# Nanobody swaps against a Duganella DUF4844 domain-containing protein

The target is a DUF4844 domain-containing protein from Duganella.

Target sequence: MNYDPLVEVIDAPIEIDESTVTKLHILKMVEKFGSLPGENTAEEKQRLSTVLNDLLGRLIDGVQANPSKLWVLAEFQRSLCLVENEDTEGREHFGAELESIMDVLRIESSDGLLAAYLGGI

Starting nanobody binder, numbered sequentially along the chain: QVQLQESGGGLVQAGGSLRLSCAASGNIMSDFNVGWYRQAPGKEREFVAGIGTGGLYVADSVKGRFTISRDNAKNTVYLQMNSLKPEDTAVYYCAAQDDDSDSFYWGQGTQVTVSS

Modelled complex:
């Protein structure tokens, strides 16, 4: 039986106001992974940026209609599946970018979701 | 590939105004997200203002003082900076993001110095 980490998430309402959506838009337009180290960094940075920007687009489009921690983290899970096999540096930096989104949305904990895909970060 | 050239920086007294320009070598279509960033000595680069497909966005620290605009015919984005303060002293960078590829391009920067 496959374990789905999303089942451990404790849902809660999240408060979405005008500034929240504005901050998501700013996150989508700024450079991501700018300090990512390592060889072939440009290709990895581009791949990770595409995944994160797609997530931000989905959140911008849907969070006002779905102001729920579970909904947000389910959208996170879709993106986490795409990056779980990246190297350690890529996973760590992707986790840091997700934590920035969580800060904008005032989500204090992923209830273990990030750790399940990114290896305890 | 997009190449960006900033201009309009310089020395100005506190309370004064400057207009920065970011001209692109390729077409900055309405599909590009274009932003201004700044970096003061010893600090990280920070977002100042941006214009893109979703609208106009301005950082809280400059809201009400700085305005961003685009002239598609001239393939240029402008940052109008009013009521300048010494804290605004920094190198200002233009950057563009291709919305389709998520590629991100930086200009070389232009110095803005605000004297008291």
């Amino acid at each position: 039986m496959n374990y789905d980490p999303l089942v451990e998430v404790i849902d809660a309402p999240i408060e979405i106001d005008e500034s929240t959506v504005t901050k998501l838009h700013i996150l989508k337009m700024v450079e991501k992974f700018g300090s990512l180290p390592g060889e072939n960094t440009a290709e990895e940075k581009q791949r990770l940026s595409t995944v994160l920007n797609d997530l931000l687009g989905r959140l911008i489009d849907g969070v006002q209609a779905n102001p729920s921690k579970l909904w947000v983290l389910a959208e996170f899970q879709r993106s986490l599946c795409l990056v779980e096999n990246e190297d350690t540096e890529g996973r760590e930096h992707f986790g840091a970018e997700l934590e920035s989104i969580m800060d904008v949305l005032r989500i204090e904990s992923s209830d273990g979701l990030l750790a399940a895909y990114l290896g305890g970060i | 590939q997009v190449q960006l050239q900033e201009s309009g920086g310089g020395l100005v007294q506190a309370g004064g105004s400057l207009r920065l320009s970011c001209a692109a070598s390729g077409n900055i279509m309405s599909d590009f997200n274009v932003g201004w960033y700044r970096q003061a000595p010893g600090k990280e680069r920070e977002f100042v203002a941006g214009i893109g497909t979703g609208g106009l966005y301005v950082a809280d620290s400059v809201k009400g003082r700085f305005t961003i605009s685009r002239d598609n015919a001239k393939n240029t984005v402008y940052l109008q900076m009013n009521s300048l303060k010494p804290e605004d002293t920094a190198v200002y960078y233009c950057a563009a993001q291709d919305d389709d590829s998520d590629s991100f391009y930086w200009g070389q920067g232009t110095q803005v110095t605000v004297s008291s």

All structures and binding outcomes here are computed predictions, not measurements.

## Binder position 50 and the CDR3 loop

In trial 1, carrying glycine 50 to asparagine, the binder forms a far weaker predicted interaction than the starting baseline. Gly50, in CDR2, only grazes target Met29, and the variant cannot be placed reliably on the target. There may be little room for a side chain here.

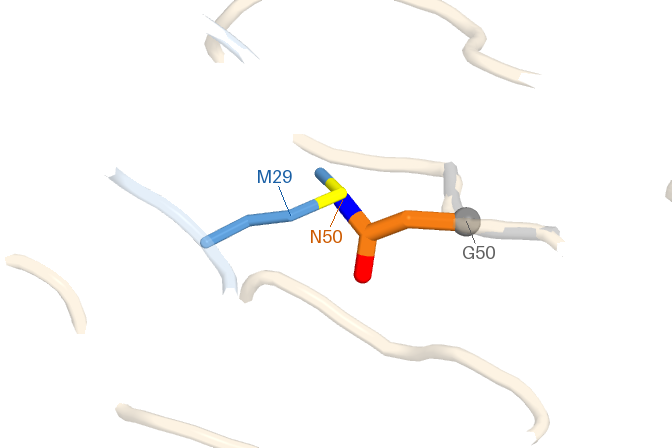
Glycine 50 to asparagine near target Met29, overlaid on the earlier pose, with the old side chain gray, the new one orange and target residues blue. Only one of the repeated predictions is pictured each time, with dashes for its possible hydrogen bonds; the text follows the consensus of the predictions, so the two can differ.

In trial 2, the aspartate 102 to threonine variant is expected to keep roughly the baseline's affinity. Asp102, in CDR3, hydrogen bonds to target Thr50 and Asn53, whereas threonine only brushes them, Gln46 and Ser49. The aspartate's bonds apparently bring little net benefit. The baseline stands.

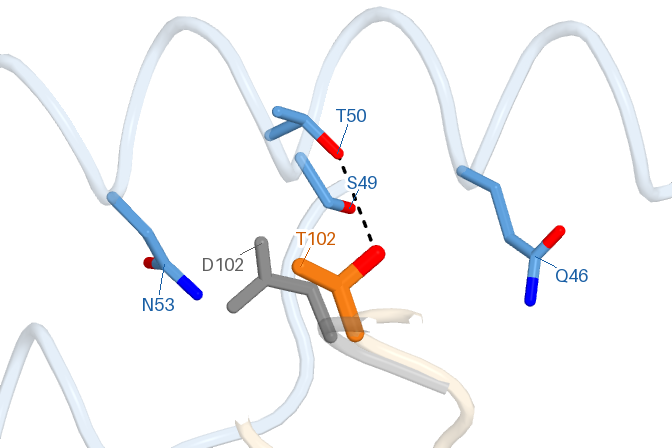
Aspartate 102 to threonine beside target Gln46, Ser49, Thr50 and Asn53.

Trial 3 considers serine 103 to leucine, which improves predicted binding. Serine in this CDR3 position scarcely reaches target Gln46, while leucine packs against it, plausibly covering the nonpolar part of its side chain. Leu103 joins the baseline.

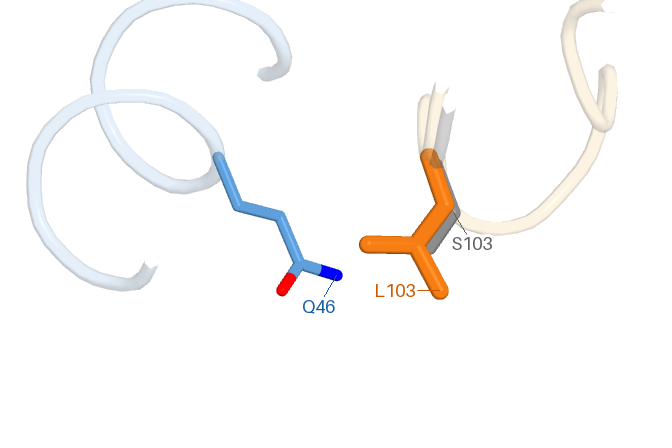
Serine 103 to leucine beside target Gln46.

For binding in trial 4, aspartate 102 to serine is predicted to be beneficial. Serine gives up the bond to target Thr50, keeps one to Asn53 and rests against Ser49. Binder Gln97 also gains a hydrogen bond to Asn53. A small, neutral hydroxyl may fit this polar helix more easily than a carboxylate. Ser102 is carried forward.

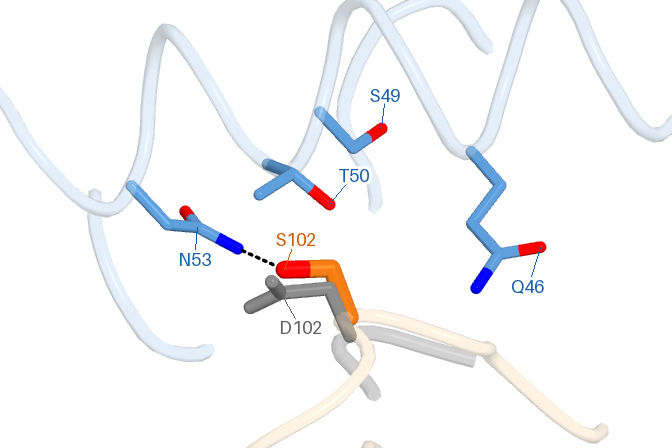
Aspartate 102 to serine beside target Gln46, Ser49, Thr50 and Asn53.

With glycine 50 to serine in trial 5, the modelled interaction is weaker than the baseline's. Serine, like glycine, hardly meets target Met29, but the surroundings shift. Binder Tyr37 and Phe104 gain contacts with Met29, while Tyr37 and Phe47 leave target Val30 and Gln97 loses its bond to Asn53. Even a small side chain seems to disturb the fit.

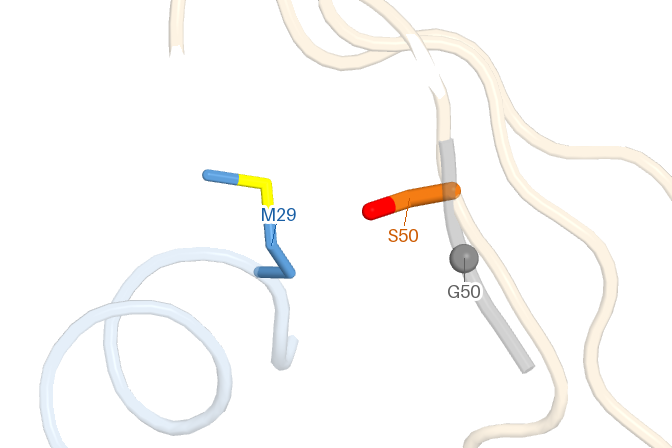
Glycine 50 to serine near target Met29.

The serine 102 to leucine variant of trial 6 is predicted to lose affinity. Leucine still lies against target Ser49 but cannot hydrogen bond to Asn53. Binder Gln97 loses its bonds to Asn53 and the Lys28 backbone, and binder Asn33 leaves Met29. A bulky hydrocarbon probably suits this polar patch poorly.

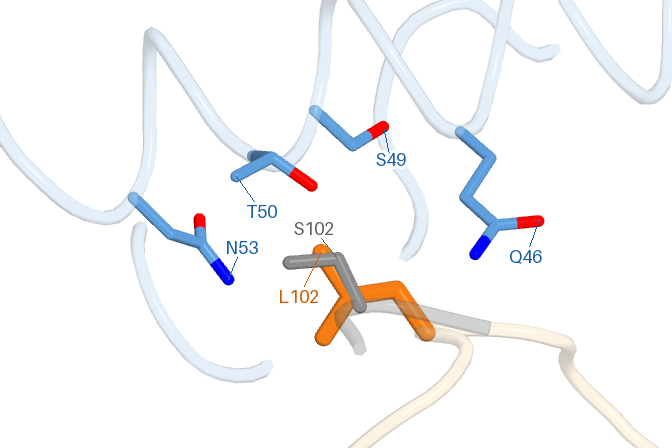
Serine 102 to leucine beside target Gln46, Ser49, Thr50 and Asn53.

## Around target His25, Lys28 and Met29

Trial 7 pairs glycine 52 to valine with tyrosine 57 to histidine, both in CDR2, and predicted binding worsens greatly. Valine adds packing against target His25 and Met29. Histidine keeps the tyrosine's contacts with Thr22, His25, Ile26 and Met29 but lacks its hydrogen bond to His25. Losing that bond may matter, though the two swaps' effects cannot be separated.

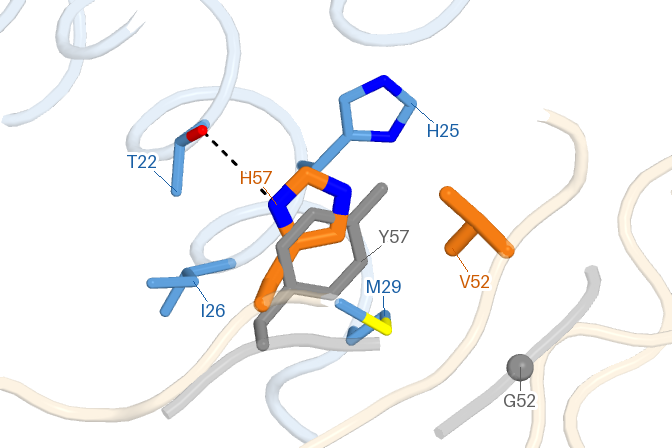
Glycine 52 to valine and tyrosine 57 to histidine beside target Thr22, His25, Ile26 and Met29.

For binding in trial 8, glutamine 97 to glutamate is computed to be strongly detrimental. Gln97, in CDR3, lies against target Met29 and hydrogen bonds to Asn53 and the Lys28 backbone. The variant yields no trustworthy pose. Glutamate has a similar shape but is charged and cannot donate a hydrogen bond, which a backbone carbonyl would require.

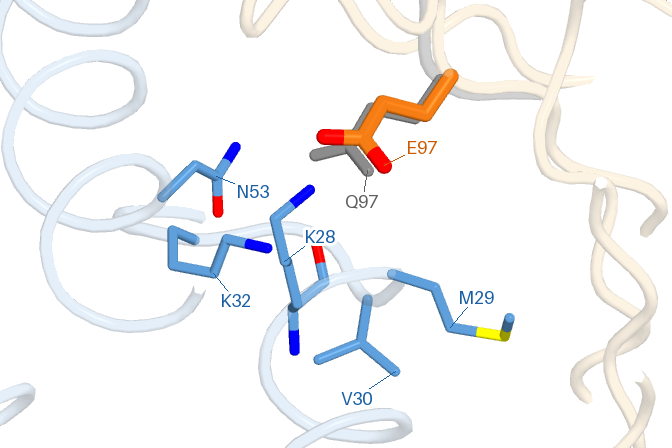
Glutamine 97 to glutamate, overlaid on the earlier pose, near target Lys28, Met29, Val30, Lys32 and Asn53.

Carrying glycine 50 to leucine in trial 9, the binder has a much weaker predicted interaction than the baseline. Leucine does pack against target Met29, but binder Phe47 loses both Met29 and Val30, and Gln97 loses its bond to Asn53. Together with the asparagine and serine results, this suggests that position 50 must leave space, whatever the side chain's polarity.

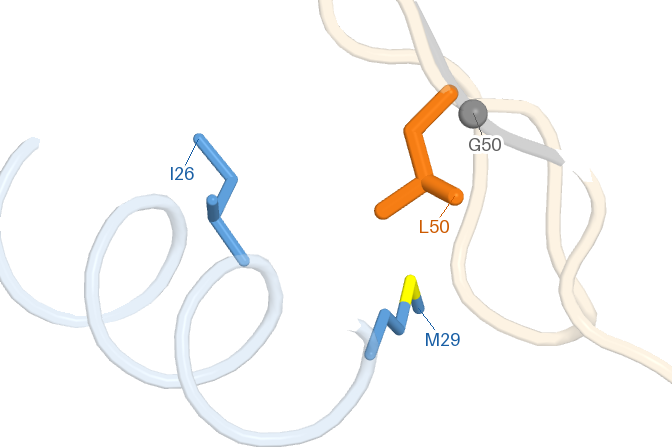
Glycine 50 to leucine beside target Ile26 and Met29.

## CDR3 and the neighbouring loops

In trial 10, the variant combining glycine 54 to threonine with serine 101 to glutamine is expected to lose affinity. Position 54, in CDR2, only skims target His25 either way. In CDR3, the backbone of Ser101 hydrogen bonds to target Gln46 and Thr50, and those bonds vanish in the variant. The loop may sit differently, but neither swap is tested alone.

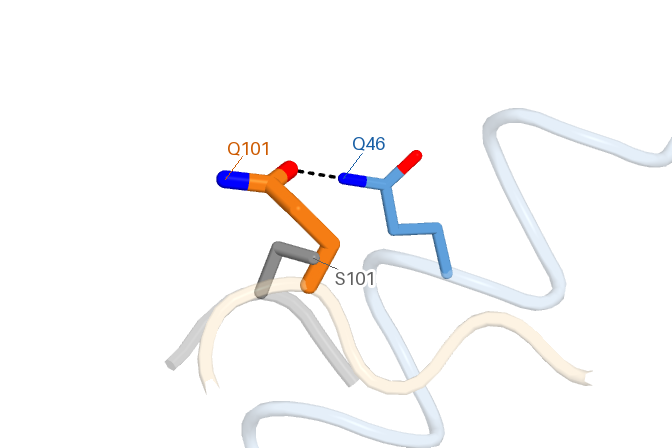
Serine 101 to glutamine beside target Gln46.

Trial 11 considers glutamine 97 to asparagine, which worsens modelled binding. The shorter amide makes neither of the glutamine's bonds to target Lys28 and Asn53, and only grazes Met29. Binder Trp106 also loses its hydrogen bond to target Glu31. Position 97 appears to need reach as well as an amide.

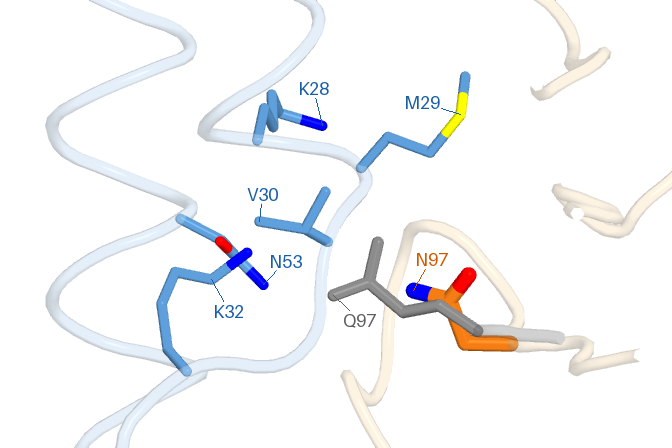
Glutamine 97 to asparagine near target Lys28, Met29, Val30, Lys32 and Asn53.

For binding in trial 12, serine 102 to glutamate with phenylalanine 104 to tryptophan is predicted to be about neutral. Glutamate keeps the bond to target Asn53 and packs along Ser49, Thr50 and Asn53. Tryptophan adds Met29 to the phenylalanine's contacts with Val30 and Glu31. However, binder Tyr37 and Phe47 leave Val30, and Asn33 leaves Met29. Gains and losses may cancel, and neither swap is kept.

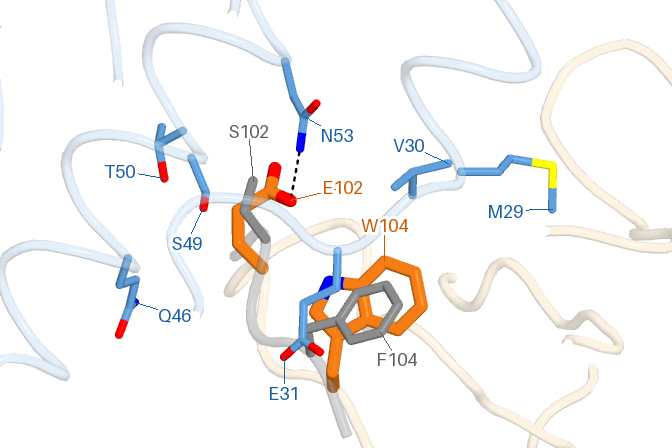
Serine 102 to glutamate and phenylalanine 104 to tryptophan beside target Met29, Val30, Glu31, Gln46, Ser49, Thr50 and Asn53.

With asparagine 33 to tryptophan in trial 13, the computed interaction is far weaker than the baseline's. Both side chains pack against target Met29 from CDR1, but with tryptophan present, binder Phe47 loses Met29 and Val30. The large ring may crowd a methionine that is already well surrounded.

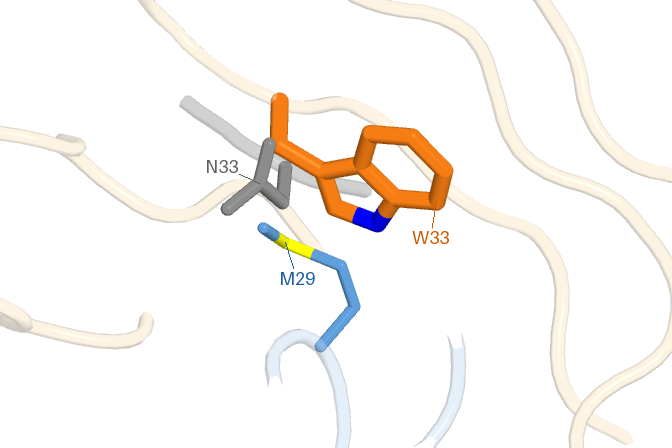
Asparagine 33 to tryptophan beside target Met29.

The phenylalanine 104 to valine variant of trial 14 is predicted to lose much of its affinity. Phe104 covers target Val30 and Glu31, and with valine no dependable pose emerges. A short, branched side chain probably cannot span this target loop as an aromatic ring does.

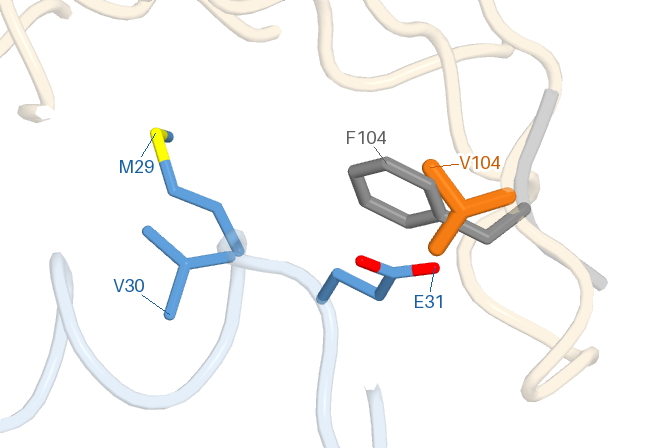
Phenylalanine 104 to valine, overlaid on the earlier pose, near target Met29, Val30 and Glu31.

Trial 15 considers serine 101 to glycine, which weakens predicted binding. The backbone bonds to target Gln46 and Thr50 give way to glancing contacts with Ser49, Thr50 and Asn53. New hydrogen bonds to Lys28 and Met29 form elsewhere, but binder Phe47, Tyr57 and Ser102 each lose packing. Serine may help hold the loop in a shape that presents its backbone to the helix.

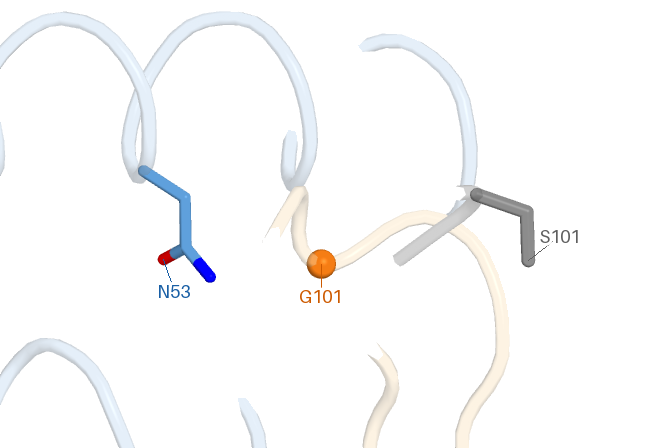
Serine 101 to glycine near target Asn53, with the old binder overlaid on the new pose.

## CDR2 at target His25

For binding in trial 16, glycine 52 to aspartate with tyrosine 57 to phenylalanine is predicted to be beneficial. Phenylalanine keeps contact with target Thr22 and His25 but gives up Ile26, Met29 and the tyrosine's hydrogen bond to His25. Aspartate now packs against His25 and supplies a bond to it. This may explain the contrast with trial 7, although neither swap can be credited alone. Both trials lose Tyr37 and Phe47 packing on target Val30 and the Gln97 bond to Asn53, so those contacts seem dispensable. Both swaps join the baseline.

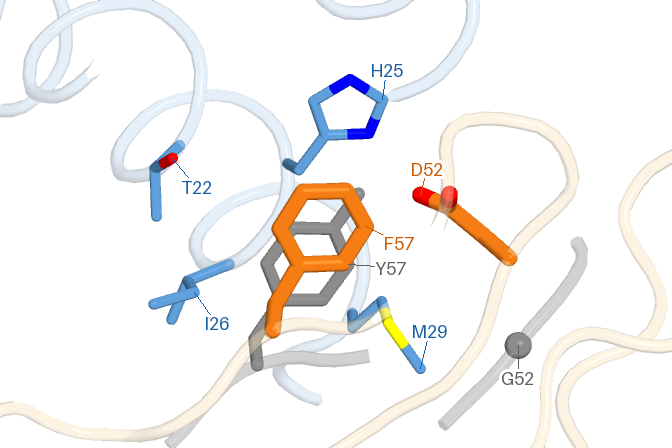
Glycine 52 to aspartate and tyrosine 57 to phenylalanine beside target Thr22, His25, Ile26 and Met29.

## The whole interface

The best design carries Asp52, Phe57, Ser102 and Leu103. Its interface is modelled with confidence, and its predicted binding is far better than the starting nanobody's.

Final sequence: QVQLQESGGGLVQAGGSLRLSCAASGNIMSDFNVGWYRQAPGKEREFVAGIDTGGLFVADSVKGRFTISRDNAKNTVYLQMNSLKPEDTAVYYCAAQDDDSSLFYWGQGTQVTVSS

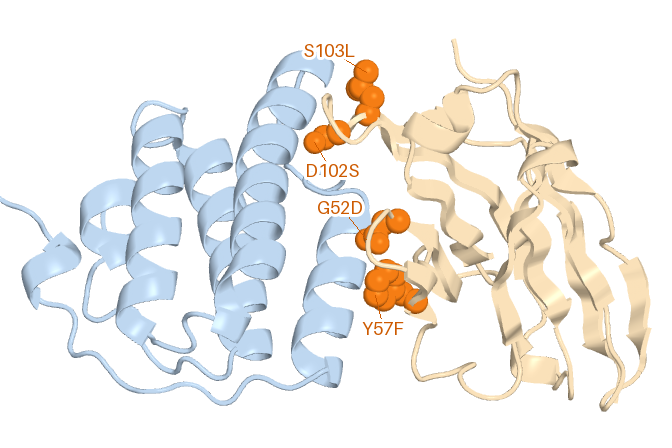
The final complex, with the target pale blue, the binder pale orange and side chains that differ from the start shown as orange spheres.

Around target Met29, Val30 and Glu31, the predictions favor an aromatic surface. Binder Phe47 lies against Ile26 and Met29, Tyr37 hydrogen bonds to the Met29 backbone, and Trp106 meets Glu31, though none of these framework residues is varied. Position 104 appears to need a large ring. At target His25, the favored arrangement is a hydrogen-bonding Asp52 paired with an aromatic Phe57.

Target Lys28 takes a salt bridge from the unvaried binder Asp99 and a backbone hydrogen bond from Gln97, where a long, neutral amide is preferred. Along the target helix from Gln46 to Asn53, the predictions favor serine at binder position 101 for backbone bonding, a small polar serine at 102 and a nonpolar leucine at 103.

They disfavor any of the tested side chains in place of Gly50, a bulky ring at 33, an acidic or shorter residue at 97, glycine at 101, leucine at 102, valine at 104, and Val52 paired with His57. Extra bulk near target Met29 is not in itself expected to help, particularly when it pushes binder Phe47 away.